Refining a nanobody against a gas vesicle protein

The target was a gas vesicle protein from Streptomycetaceae, possibly a single domain of it. Its binding site combined hydrophobic side chains on several strands with a helix and some polar loops.

Target sequence: MIPTLITLPRTAADEIGPRRPGAIYQNADGRFEVLALITDSREAAQLLRRDSARWAVIVRDTLRPDGQPFAVGSVWTTSDYLLREGRPAYTQAA

Starting nanobody (VHH): EVQLVESGGGLVQPGGSLRLSCAASGFTLSRFDQIHWVRRAPGKGEELVARLLLVGGSTYYADSVKGRFTISADISKNTAYLQMNSLRVEDTAVYYCARRELPVRGLPGGGGFDHWGQGTLVTVSS

All structures and binding effects described here came from computation, and none was measured at the bench. Numbering is sequential along each chain rather than by an antibody scheme. Every replacement was made in the binder, on the best design so far, and only improvements were carried forward.

In trial 1, the binder with L53F and R105Q was predicted to underperform the starting design. In CDR2, Phe53 reached beyond target Leu35 to Ile58 and Pro69. In CDR3, Gln105 kept the backbone hydrogen bond to target Ala71 but lost arginine's salt bridge to Asp29, which may have outweighed the extra packing.

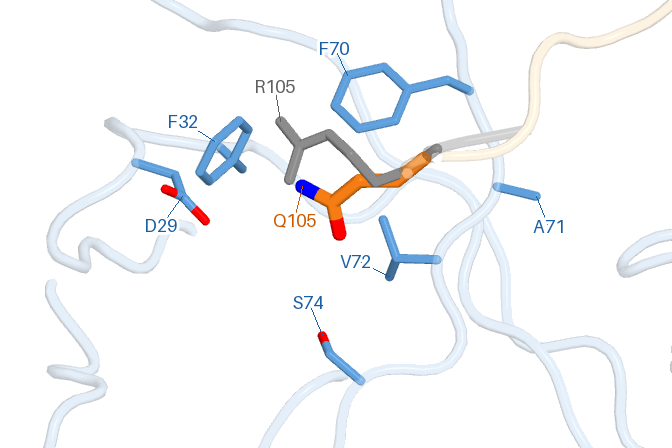
R105Q beside target Asp29, Phe70 and Val72, with the old side chain gray, the new one orange and target residues blue. Dashes in these pictures mark polar contacts in a single prediction; the discussion ignores those that don't recur across predictions.

Trial 2 made R51K and V104I, and the variant was expected to associate less readily. Arg51 in CDR2 had hydrogen-bonded to the backbone of target Asp66 and Gly67, whereas lysine, lacking the branched guanidinium group, bonded only to Asp66. Ile104 added a contact with target Arg49, apparently without compensating.

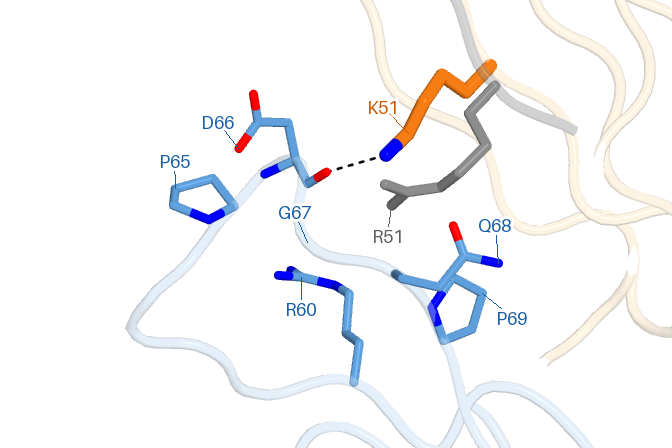
R51K beside target Asp66, Gly67 and Pro69.

The L102Y and V104I variant of trial 3 seemed, as modelled, to bind far less strongly. Leu102 in CDR3 had nestled among target Leu47, Ile58, Pro69 and Phe70. Tyrosine may be too bulky there, although no reliable pose emerged to show it.

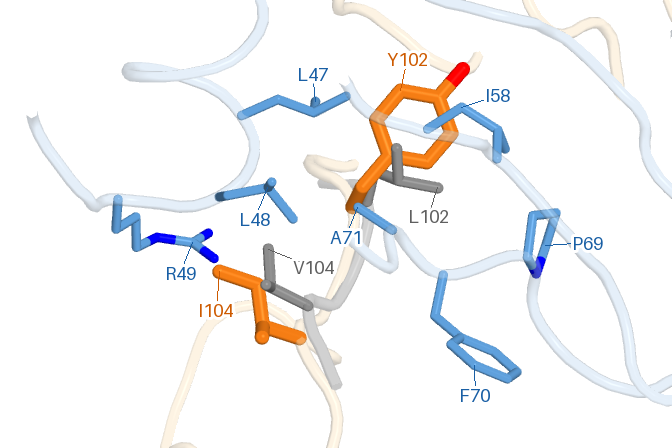
L102Y and V104I near target Leu47, Leu48 and Phe70.

With L29F, F32V and L52I in trial 4, the binder was predicted to bind much as before. Positions 29 and 52 made no consistent target contact either way. In CDR1, Val32 kept phenylalanine's contacts with target Ile38 and Leu47 and lost Glu43, suggesting that the ring was dispensable. The starting design stayed.

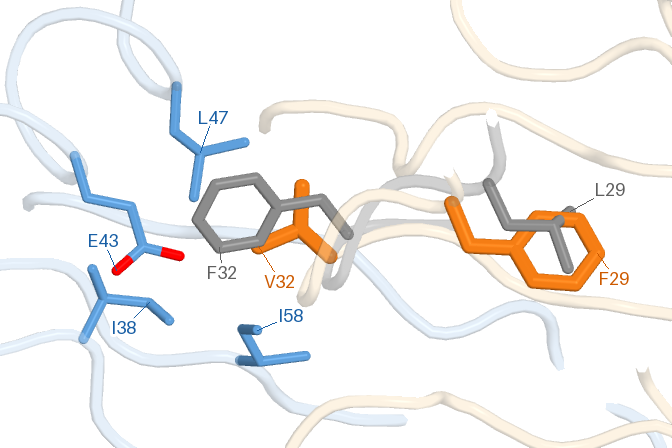
F32V and L29F, shown with target Ile38, Glu43 and Leu47.

Upon G56P and L102I in trial 5, the modelled complex formed far less readily. Pro56 gained a contact with target Leu35 while binder Leu53 lost its own, so proline may have distorted CDR2. Ile102 retained only target Leu47 and Phe70. Either replacement could have contributed.

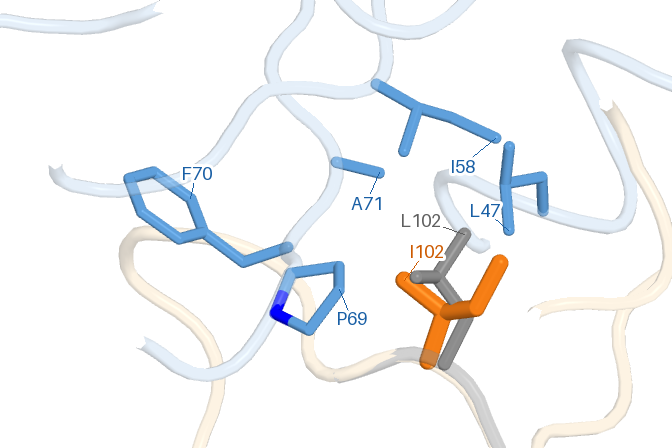
L102I among target Leu47, Ile58 and Phe70.

R51T and L102V, in trial 6, sent predicted binding down. Threonine appeared too short to reach the backbone of target Asp66 and Gly67, and binder Tyr60 also left that loop. The smaller Val102 touched target Phe70 and Ala71 but lost Leu47, Ile58 and Pro69.

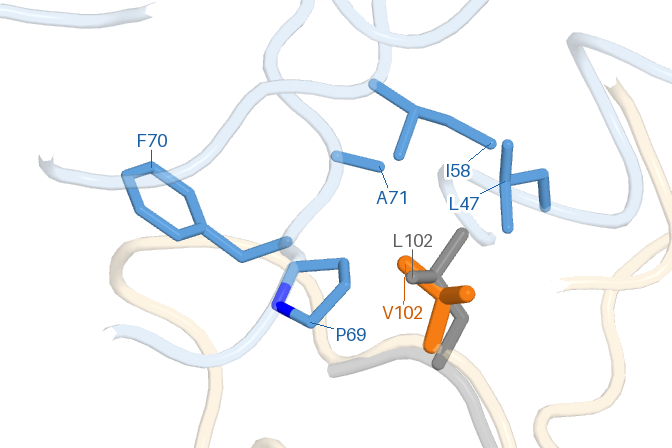
L102V near target Ile58, Phe70 and Ala71.

In trial 7, the binder with L102Y and R105W was predicted to fall far short of the starting design. It could not be placed confidently. Tyrosine may again have crowded leucine's hydrophobic patch, and tryptophan had no charge to offer target Asp29.

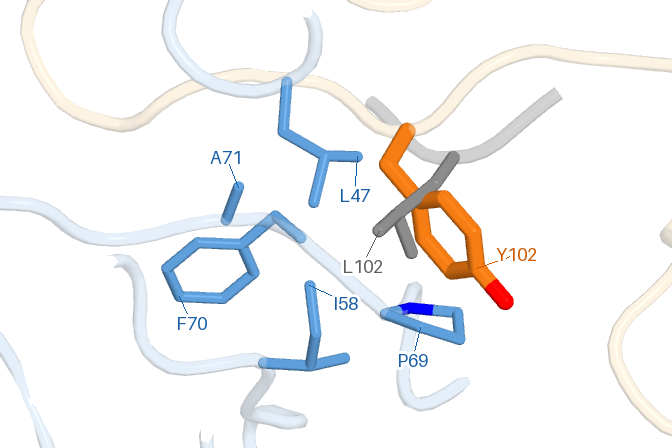
L102Y among target Leu47, Pro69 and Phe70.

Trial 8 made F32L and L102I, giving a variant expected to associate more readily, and it became the best design so far. Leu32 kept target Glu43 and Leu47 but left Ile38. Ile102 kept target Leu47, Ile58 and Phe70 but left Pro69. Elsewhere, binder Glu101 gained a salt bridge to target Arg49, and binder Arg105 reached the target's own Phe32. The pair may have seated the loops better, though neither could be credited alone.

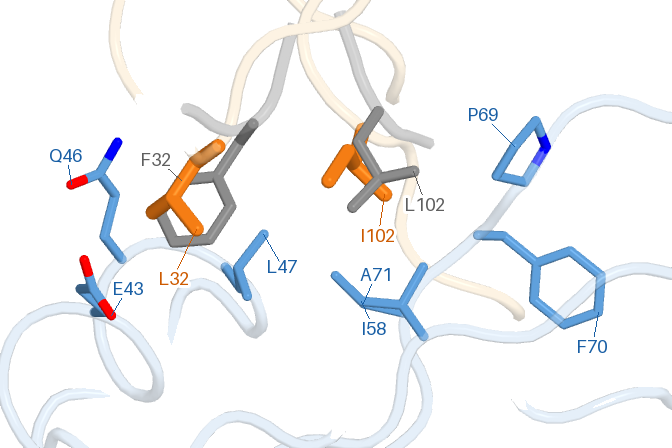
L102I and F32L near target Glu43, Leu47 and Phe70.

The L53G, P103I and G111L variant of trial 9 appeared, in prediction, to bind far less strongly than that new best. Leu53 had rested on target Leu35, Pro103 had lain against target Gln68 and Phe70, and Gly111 had only grazed target Arg49. Removing proline's rigidity may have upset CDR3, but without a dependable pose the cause stayed unclear.

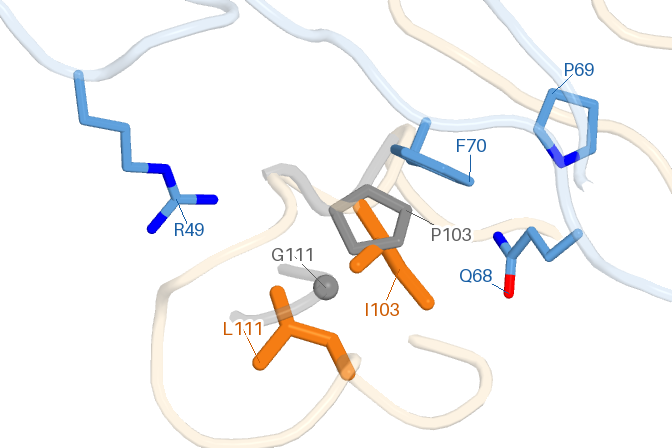
P103I and G111L, shown with target Arg49, Gln68 and Phe70.

With R51N, P103Y and V104S in trial 10, the binder was predicted to bind less avidly. Asn51 lost arginine's hold on the target loop. Tyr103 kept the backbone bond to target Ala71 without proline's packing against Gln68 and Phe70, while Ser104 still touched target Leu48. Binder Arg105 gained a salt bridge to target Asp61 but also approached Arg64, a possible repulsion.

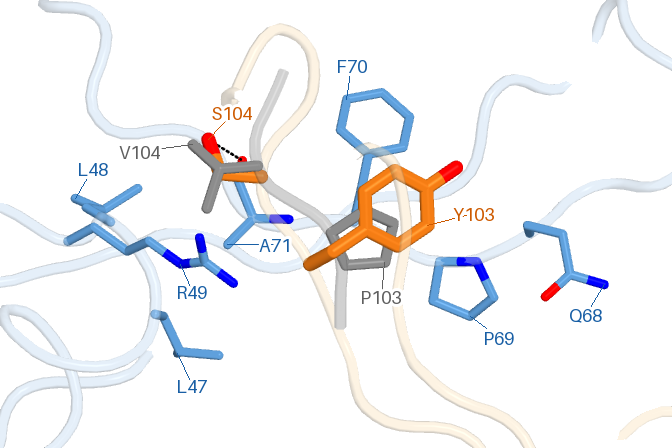
P103Y and V104S near target Leu48, Phe70 and Ala71.

Upon L32F, I102L and L107G in trial 11, the complex was expected to form far less readily. The two reversions restored contacts with target Ile38 and Pro69. However, Gly107 in CDR3 lost leucine's packing against target Arg49, and binder Glu101 lost its salt bridge there. Undoing the earlier gain and uncovering Arg49 probably both mattered.

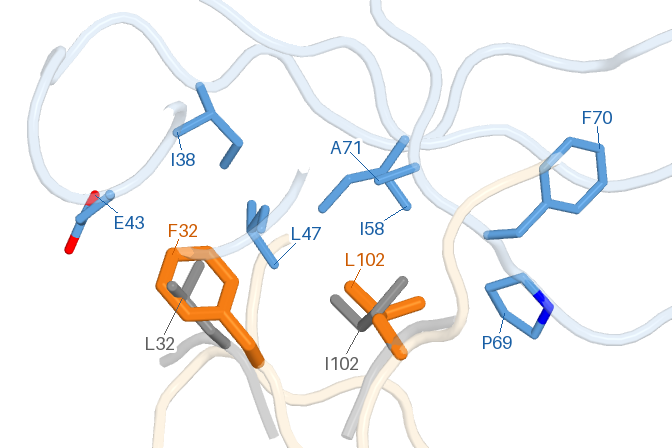
I102L and L32F near target Ile38, Leu47 and Pro69.

L32V and I102L, in trial 12, sent computed binding sharply down. Val32 still touched target Glu43 and Leu47. Leu102 traded target Phe70 for Pro69 and gained a backbone hydrogen bond to Arg49. Isoleucine's branching near the backbone may suit this patch better when paired with Leu32, though the contacts hardly explained so large a drop.

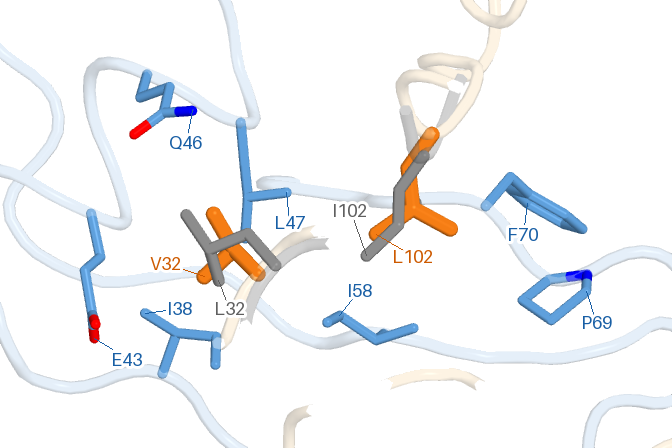
I102L and L32V near target Glu43, Leu47 and Phe70.

In trial 13, the binder with V55F and I102Y was predicted to trail the best design so far by a wide margin. Val55 in CDR2 had touched target Ala36 and Ile38, so both replacements put rings where compact side chains had fitted. Like the other Tyr102 variants, this one yielded no trustworthy pose.

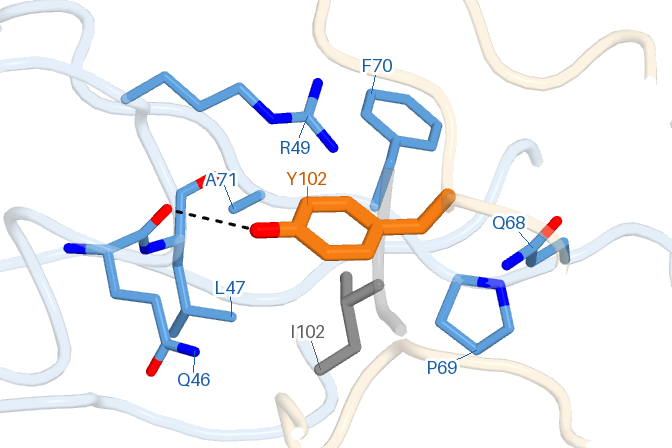
I102Y near target Leu47, Pro69 and Phe70.

Trial 14 made Q34I and S58A, and the variant was modelled as associating more readily, so both were kept. In CDR1, Ile34 exchanged glutamine's hydrogen bond to target Gln68 for packing and stayed against Pro69, while binder His36 gained a hydrogen bond to Gln68. In CDR2, Ala58 touched target Leu35 as serine had, plausibly offering it a more suitable nonpolar partner.

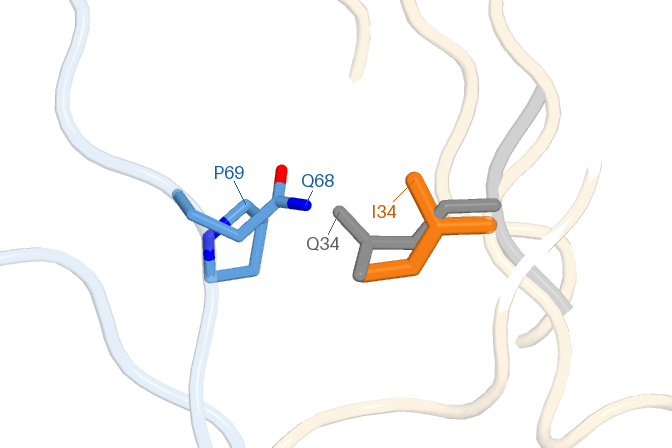
Q34I beside target Gln68 and Pro69.

The R51T, L53F and P103L variant of trial 15 seemed, by computation, to bind far less strongly than this updated design. Its placement was uncertain. It had given up the arginine that held the target loop, the leucine on target Leu35 and Ile58, and the proline against target Phe70, and any of these could have mattered.

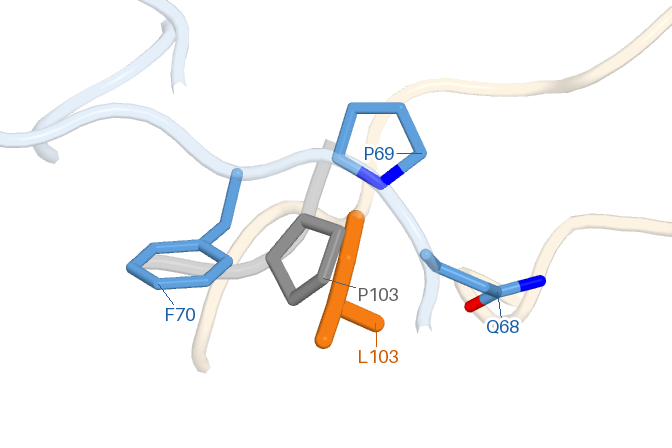
P103L beside target Gln68, Pro69 and Phe70.

With R100Q, E101R and R105K in trial 16, the binder was predicted to bind more avidly, and all three CDR3 replacements were kept. Gln100 hydrogen-bonded to target Gln68, which arginine had only brushed, although binder Ile34, His36 and Pro103 lost their contacts with it. Arg101 stayed on target Leu47 without glutamate's hydrogen bond to Gln46. Lys105 left target Phe32 and recovered the Asp29 salt bridge and Val72 packing that Arg105 had by then lost. Better-placed polar contacts may explain the gain.

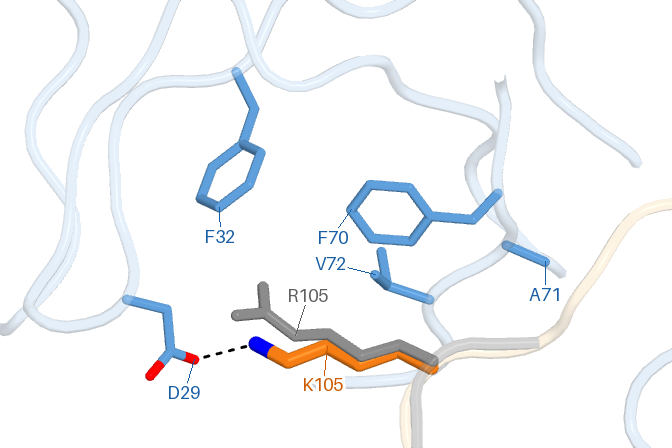
R105K beside target Asp29, Phe70 and Val72.

That design was the best overall. It carried F32L, Q34I, S58A, R100Q, E101R, L102I and R105K, had a confidently modelled interface, and was predicted to bind far better than the start.

Final sequence: EVQLVESGGGLVQPGGSLRLSCAASGFTLSRLDIIHWVRRAPGKGEELVARLLLVGGATYYADSVKGRFTISADISKNTAYLQMNSLRVEDTAVYYCARQRIPVKGLPGGGGFDHWGQGTLVTVSS

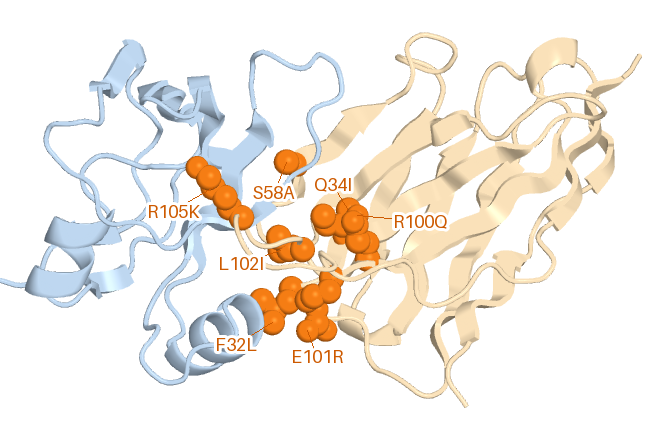
The final complex, with the target pale blue, the binder pale orange and side chains that differ from the start as orange spheres.

Against this target, the predictions favored a CDR3 that pairs its backbone with target Ala71 through positions 103 and 105. Around that pairing, they favored Ile102 against target Ile58 and Phe70, proline at 103, a positive side chain at 105 for target Asp29, and Leu107 against target Arg49. Binder Arg51 held the backbone of target Asp66 and Gly67, and Gln100 supplied a neutral partner for target Gln68. Modest aliphatic side chains suited the remaining surface: Leu32 and Val104 on the target helix, Ile34 on target Pro69, and Leu53 and Ala58 on target Leu35.

The predictions disfavored tyrosine at 102, phenylalanine at 53 or 55, glycine at 53 or 107, proline at 56, neutral residues at 105, and every replacement tried at Arg51, Pro103 or Val104. Since replacements always came in groups, each single-position preference remains an inference.